The target was a STAS/SEC14 domain-containing protein from Mycobacteroides abscessus.

Target sequence: MIDGIAIDCGWLIELEDADYDELLAAFELVKRMLEADVRLLIDHEGHIIGEYSKYMTDMKHGKALLKKLLASCTSYVSGTPSGTCKAGLDADAFDPSDRPYIAVAQNGNGIYITHEEKHLTQARCAKVAKHCNVTIASTADIPALLTK

Starting antibody Fv, numbered sequentially along each chain: VH: QVQLQQSDAELVKPGASVKISCKASGYTFTNLSIHWVKQKPEQGLEWIGYILSFLDETKYNEKFKGKATLTADKSSSTAYMQLNSLTSEDSAVYFCKMGGGDYWGQGTTLTVSS VL: DIVMTQSQKFMSTSLGNRVSVTCKASQNVGNSLAWFQQKPGQSPKTLIYSITTRASGVPDRFTGSGSGTDFTLTINNVQSEDLAEYFCQQSLNLTSTFGGGTKLEIK

Structure prediction before any mutation:
Amino acid sequence: MIDGIAIDCGWLIELEDADYDELLAAFELVKRMLEADVRLLIDHEGHIIGEYSKYMTDMKHGKALLKKLLASCTSYVSGTPSGTCKAGLDADAFDPSDRPYIAVAQNGNGIYITHEEKHLTQARCAKVAKHCNVTIASTADIPALLTK
Amino acid sequence: QVQLQQSDAELVKPGASVKISCKASGYTFTNLSIHWVKQKPEQGLEWIGYILSFLDETKYNEKFKGKATLTADKSSSTAYMQLNSLTSEDSAVYFCKMGGGDYWGQGTTLTVSS
Amino acid sequence: DIVMTQSQKFMSTSLGNRVSVTCKASQNVGNSLAWFQQKPGQSPKTLIYSITTRASGVPDRFTGSGSGTDFTLTINNVQSEDLAEYFCQQSLNLTSTFGGGTKLEIK
Repeated sequence: MIDGIAIDCGWLIELEDADYDELLAAFELVKRMLEADVRLLIDHEGHIIGEYSKYMTDMKHGKALLKKLLASCTSYVSGTPSGTCKAGLDADAFDPSDRPYIAVAQNGNGIYITHEEKHLTQARCAKVAKHCNVTIASTADIPALLTK
Repeated sequence: QVQLQQSDAELVKPGASVKISCKASGYTFTNLSIHWVKQKPEQGLEWIGYILSFLDETKYNEKFKGKATLTADKSSSTAYMQLNSLTSEDSAVYFCKMGGGDYWGQGTTLTVSS
Repeated sequence: DIVMTQSQKFMSTSLGNRVSVTCKASQNVGNSLAWFQQKPGQSPKTLIYSITTRASGVPDRFTGSGSGTDFTLTINNVQSEDLAEYFCQQSLNLTSTFGGGTKLEIK
């Protein structure tokens, strides 16, 4: 059972082109997260909010969803990975701007949700799971994680 | 790396208004949630509210609704708190802080005196 | 709203001792619990966040523990520079609520 999820900007940006049903499903996700006591994880150091600000300022739909998540379903955790996790991310040349999502998932008993295909390869998922004990998944997997 | 620099101390008369600033600088300014906190001498910390400017969102402690107004200027990386209808009960040190808690401004002392 | 309660307003101890500062939340705050130190005339300084995580530069003699609604800051081997007031804080959903504070005196 997870306590939270870390979500990067990719999915939120995709919502700008989403149809009504996709938008409805996204907002229903926030409702289900709150009901399951599963929180959006952001780092105490501010890197994740910084990424959101960089990409979301001019968005409409993704911004609205993010606003709901931050106001209703958010916890701060450490954005510093364990030494073992950091070493594994270094060895895999894991993207520096995305490492805070791994760190908050590690430190918040959560998972990293992304639509970045480079992070969803079997090899990368296995390495991150091994070194950081963090699952990388897509938004398609979230409903199963919220079911008790 | 984030530094929060607040405006200078203020001495004002009852009934006036004051606007306190909090300029963020350092590693990367990211439109962080900026929280405002009140501390009277020998008393605890009292949360006033936050502003998260990239979302156009403010939230207030109910006690401070009508008393405080939070705004921000993204171009100058500066958050503002305006306090209205000042009384002696508003005399305090006011801090801004980053939402995550690691960075605090130096405090702005407000003295309301007739 | 969430109320944070520190039942001890003052504590007195001697150098080298262990002290524990307690904090109770009126409801479950998850991992969104922090501890701050404030010395006279200074801004508060973060000691612990996420219940147990020490902020950068904080000595390991400061430890945080607890869960749900009951939290403890423990200071081992108290030093003279630990003379300060200690506050807990919850930060669920970007809100912020502080405990009333506990002043530590050193005899």

All structures and outcomes here were predicted by computation, with each interface assessed in a model rather than measured.

## Variant 1

With heavy-chain F54→Y and G99→I and light-chain S32→Y, predicted affinity fell sharply. In the starting design, F54 lay against target Y52, S53 and L66, G99 grazed target Y76, and S32 hydrogen-bonded to target S75. The variant could not be placed reliably on the target, so there were no new contacts to explain the fall. The starting design remained the baseline.

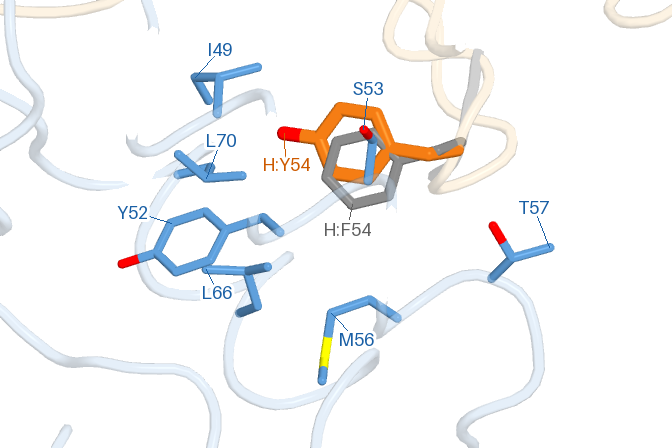
Heavy-chain F54→Y near target Y52, S53 and L66, with the old side chain gray, the new one orange and target residues blue. In every panel, a dashed line is a polar contact in that particular model; the description keeps to bonds found in a majority of the models.

## Variant 2

Heavy-chain F54→W and G99→I, together with light-chain G30→R, ranked higher. In CDR-H2, W54 kept the phenylalanine's packing partners and added target I49 and M56, suggesting that this helical patch had room for a larger ring. R30 gave a previously idle CDR-L1 position a salt bridge to target D37, despite lying against the like-charged R39. I99 made only faint contact.

Heavy-chain N31 also gained hydrogen bonds to target S53 and T57, while heavy-chain bonds to target H44 and Y76 were lost. All three edits entered the baseline.

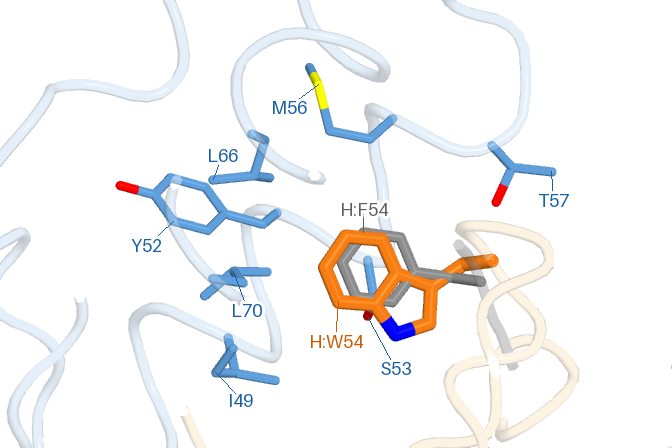
Heavy-chain F54→W among target I49, Y52, S53, M56 and L66.

## Variant 3

Heavy-chain D56→L and light-chain S50→T left predicted affinity essentially unchanged. L56 gave up a salt bridge to target K63, and T50 traded a hydrogen bond to the target S78 backbone for packing on V77. Either those polar contacts mattered little or the changes offset each other. Neither edit was kept.

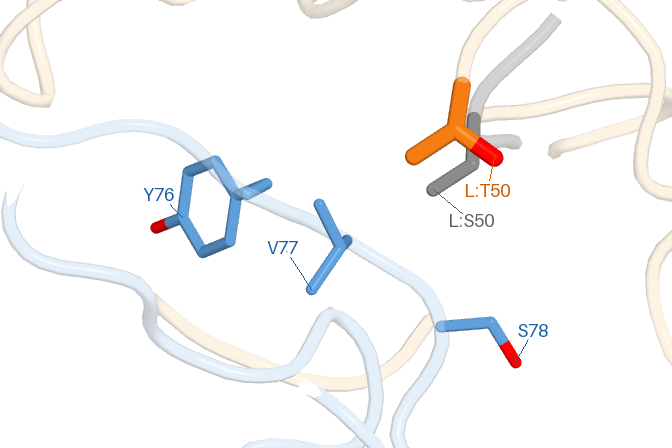
Light-chain S50→T beside target Y76, V77 and S78.

## Variant 4

The combination of heavy-chain L55→I and G101→M with light-chain S50→H was far inferior by the score. I55 extended the leucine's contact with target K63 to L66 and K67. M101 rested on target G46 but lost the glycine's backbone hydrogen bond to H44, and H50 exchanged the bond to target S78 for contact with V77. Bulk at these two small positions may have disturbed the fit, though neither edit was tested alone. The baseline stood.

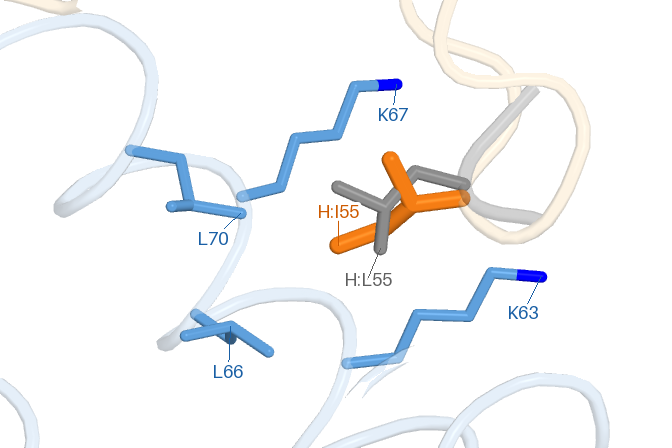
Heavy-chain L55→I next to target K63, L66, K67 and L70.

## Variant 5

After light-chain N93→L and L94→P in CDR-L3, the design ranked much lower. N93 had hydrogen-bonded to target R39 and the backbone of C73 and T74, whereas L93 merely packed against T74 and Y76. P94 lost the leucine's hold on target L70 and Y76. Leucine's side chain cannot hydrogen-bond and proline constrains the backbone, so either could have unseated the loop. Both were discarded.

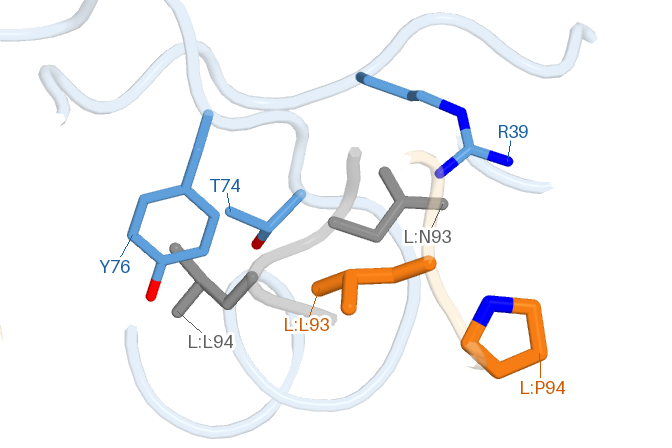
Light-chain N93→L and L94→P near target R39, T74 and Y76, with the old binder overlaid on the new pose.

## Variant 6

Heavy-chain I99→L with light-chain N31→Y and L94→D brought a large fall in predicted affinity. L99 packed on target Y76, and Y31 reached target D3, V77 and G108, both making more contact than their predecessors. However, D94 lost target L70 and set a charge against the Y76 ring, probably a poor match for a hydrophobic site. Heavy-chain N31 also lost its bonds to target S53 and T57. No edit was retained.

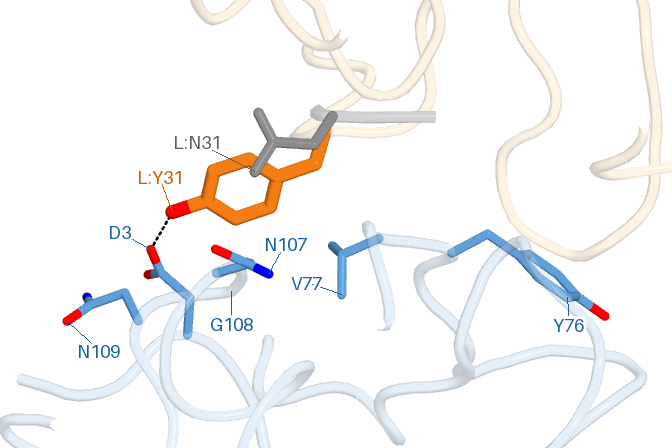
Light-chain N31→Y near target D3, V77 and G108.

## Variant 7

Predicted affinity rose with heavy-chain E57→L and light-chain S91→Q. L57 gave up the glutamate's salt bridge to target K67 but still lay against that lysine and also reached A71. Exposed salt bridges often contribute little, so covering the helix's nonpolar surface may have been worth more. Q91 packed on target Y76, as serine had. Nearby, the backbones of heavy-chain W54 and D56 gained hydrogen bonds to target K63 and K67, respectively. This variant became the baseline.

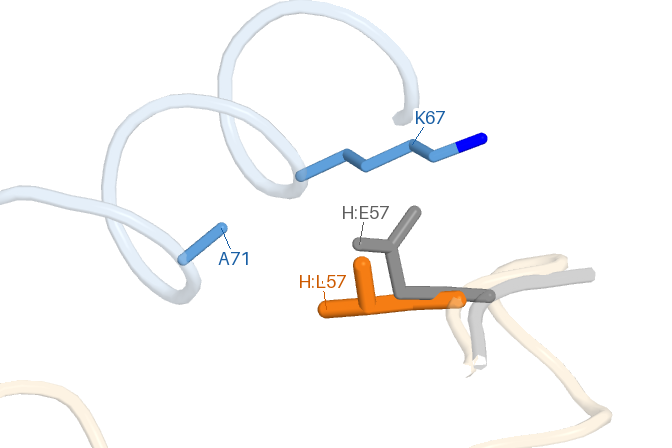
Heavy-chain E57→L beside target K67 and A71.

## Variant 8

Heavy-chain L55→D and I99→L plus light-chain S50→G ranked far lower. D55 formed a salt bridge with target K67 but left K63, and neighboring W54 lost contacts with target Y52, T57 and K63. L99 gained a backbone hydrogen bond to target Y76, while G50 lost the serine's bond to that residue. Charge pairing did not rescue the variant, perhaps because CDR-H2 needed nonpolar packing here. The baseline was retained.

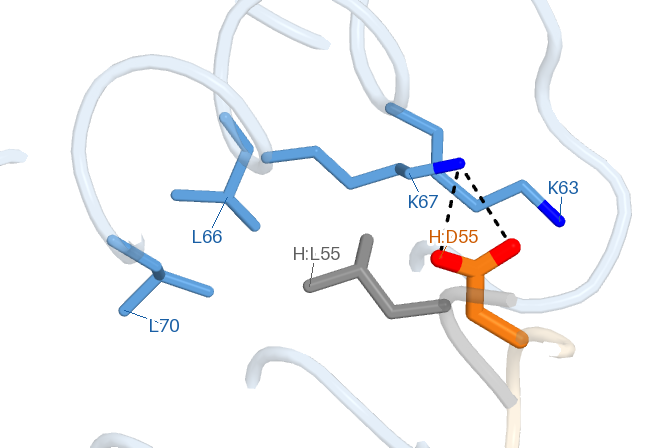
Heavy-chain L55→D facing target K63, L66, K67 and L70.

## Variant 9

With heavy-chain D56→L and L57→F and light-chain Y49→D, the design was inferior by the score. L56 lost its links to target K63 and K67, while F57 kept the leucine's partners. The framework residue Y49 had covered target H44 and S78 and hydrogen-bonded to E45, but D49 retained only H44. Since D56→L had been tolerated in variant 3, replacing the ring with a short acid near E45 was a plausible cause. None of these edits was carried forward.

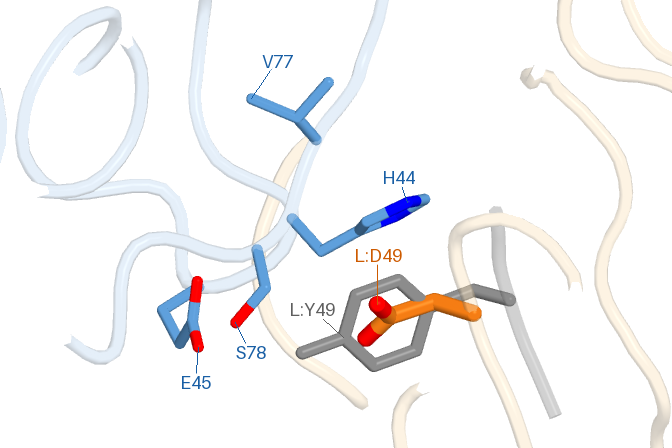
Light-chain Y49→D near target H44, E45 and S78.

## Variant 10

Heavy-chain Y50→F and light-chain L94→V lowered predicted affinity. Heavy-chain position 50 only skimmed the target with either ring. V94 stayed hydrophobic but brushed target L70, A71 and T74, where leucine had packed against L70 and Y76. Adjacent N93 also lost a hydrogen bond to the target C73 backbone. Valine was probably too short, and the baseline held.

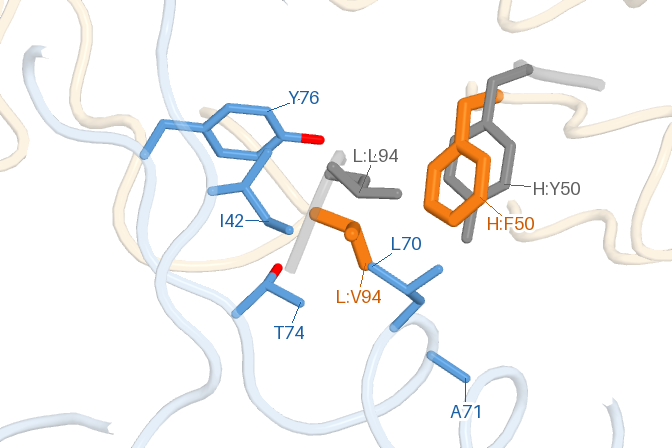
Light-chain L94→V and heavy-chain Y50→F around target L70, A71, T74 and Y76.

## Variant 11

Heavy-chain L57→E with light-chain R30→Y and Q91→S ranked lower. Two of these edits reversed variant 7: E57 now hardly reached target K67, and S91 still packed on target Y76. Y30 replaced the salt bridge to target D37 with a neutral hydrogen bond. The reversals could account for the decline, so the arginine's own value stayed uncertain. The baseline did not change.

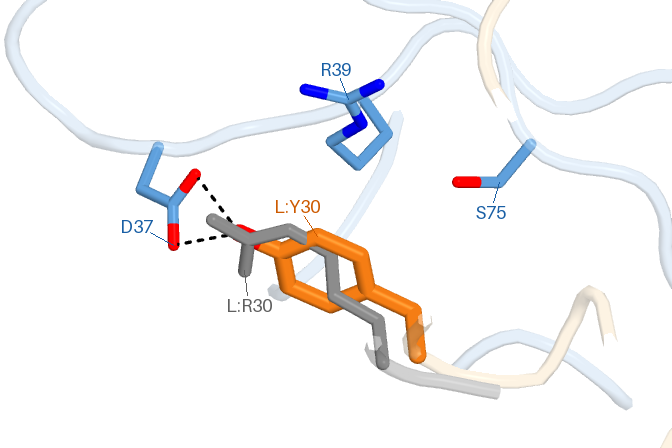
Light-chain R30→Y beside target D37, R39 and S75.

## Variant 12

Predicted affinity fell with heavy-chain S33→G, K59→R and G100→K. G33 lost a marginal contact with target I49, R59 gained a hydrogen bond to the target A71 backbone, and K100 packed on target G46 and I49, where glycine had made little contact. These changes did not clearly explain the result, although the lysine found no acidic partner and heavy-chain N31 lost its bond to target S53. The edits were dropped.

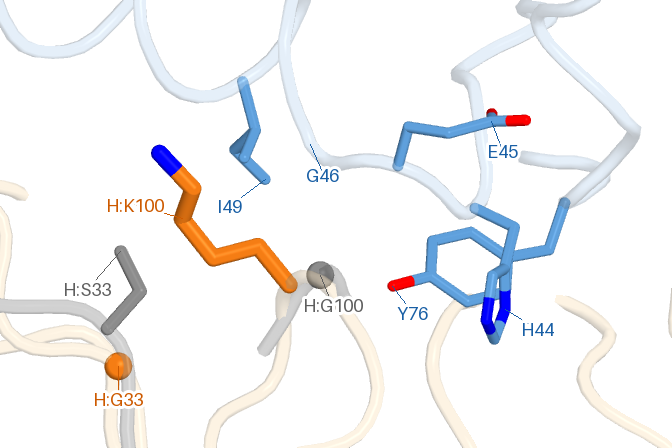
Heavy-chain G100→K and S33→G near target H44, E45, G46, I49 and Y76.

## Variant 13

Heavy-chain S33→L and light-chain L94→K proved far inferior by the score. L33 only grazed target Y76, much as serine had grazed I49. K94 made no lasting contact, again suggesting that the site between target L70 and Y76 disfavored charge. Heavy-chain W54 also lost target L66, and D56 its salt bridge to target K63. The baseline stayed in place.

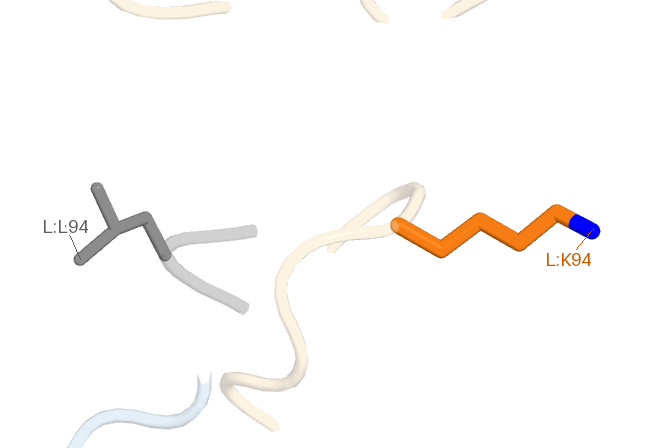
Light-chain L94→K with the old binder overlaid on the new pose and no target residue near enough to draw.

## Variant 14

With heavy-chain L55→I and light-chain N31→K and L92→Y, predicted affinity rose. I55 added target L66 to the leucine's contacts with K63 and K67. Its presence here suggested that the other edits had caused the fall in variant 4. K31 scarcely reached target N107. Y92 turned a marginal contact into packing on target R39, a hydrogen bond to D37, and backbone hydrogen bonds to R39 and S75. A ring with a hydroxyl suits such a polar surface, though its contribution was not isolated. All three edits were kept.

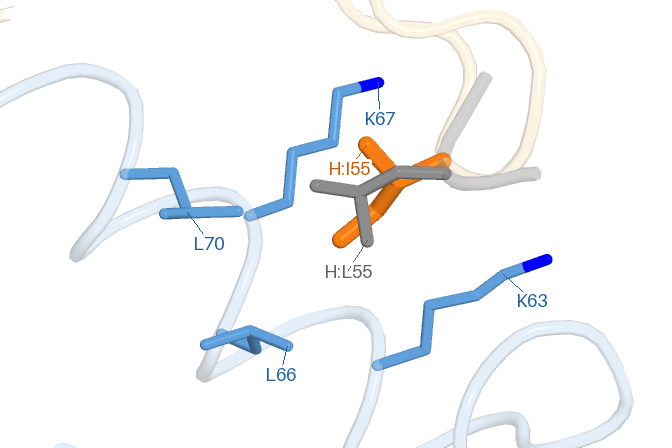
Heavy-chain L55→I alongside target K63, L66, K67 and L70.

## What the target favored

Variant 14 was the best design overall and ranked far above the start. It carried heavy-chain W54, I55, L57 and I99 and light-chain R30, K31, Q91 and Y92.

Final sequences: VH: QVQLQQSDAELVKPGASVKISCKASGYTFTNLSIHWVKQKPEQGLEWIGYILSWIDLTKYNEKFKGKATLTADKSSSTAYMQLNSLTSEDSAVYFCKMIGGDYWGQGTTLTVSS VL: DIVMTQSQKFMSTSLGNRVSVTCKASQNVRKSLAWFQQKPGQSPKTLIYSITTRASGVPDRFTGSGSGTDFTLTINNVQSEDLAEYFCQQQYNLTSTFGGGTKLEIK

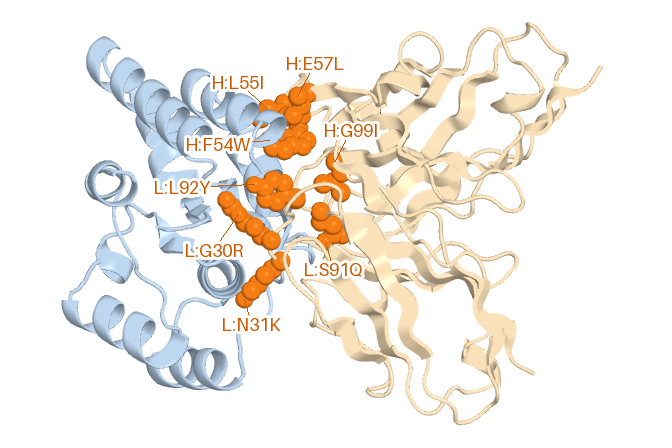
The final complex, with the target pale blue, the binder pale orange and side chains that differ from the start as orange spheres.

Because edits always came in groups, single-position preferences remained inferences. On the target helices spanning I49 to A71, the predictions favored hydrophobic CDR-H2 residues: tryptophan at heavy-chain 54, isoleucine or leucine at 55, and leucine at 57, with heavy-chain N31 bonding to target S53 and T57. Around target D37 and R39, they favored long or aromatic hydrogen-bond donors, namely light-chain R30 and Y92. Target Y76 was surrounded by heavy-chain I99 and light-chain Q91 and L94, while light-chain Y49 and a small polar residue at 50 served target H44, E45 and S78.

The predictions disfavored variants that replaced light-chain L94, whether with a charge, proline or a shorter side chain. They also weighed against acids at heavy-chain 55 and 57 or light-chain 49, and against bulky side chains in place of heavy-chain G100 and G101.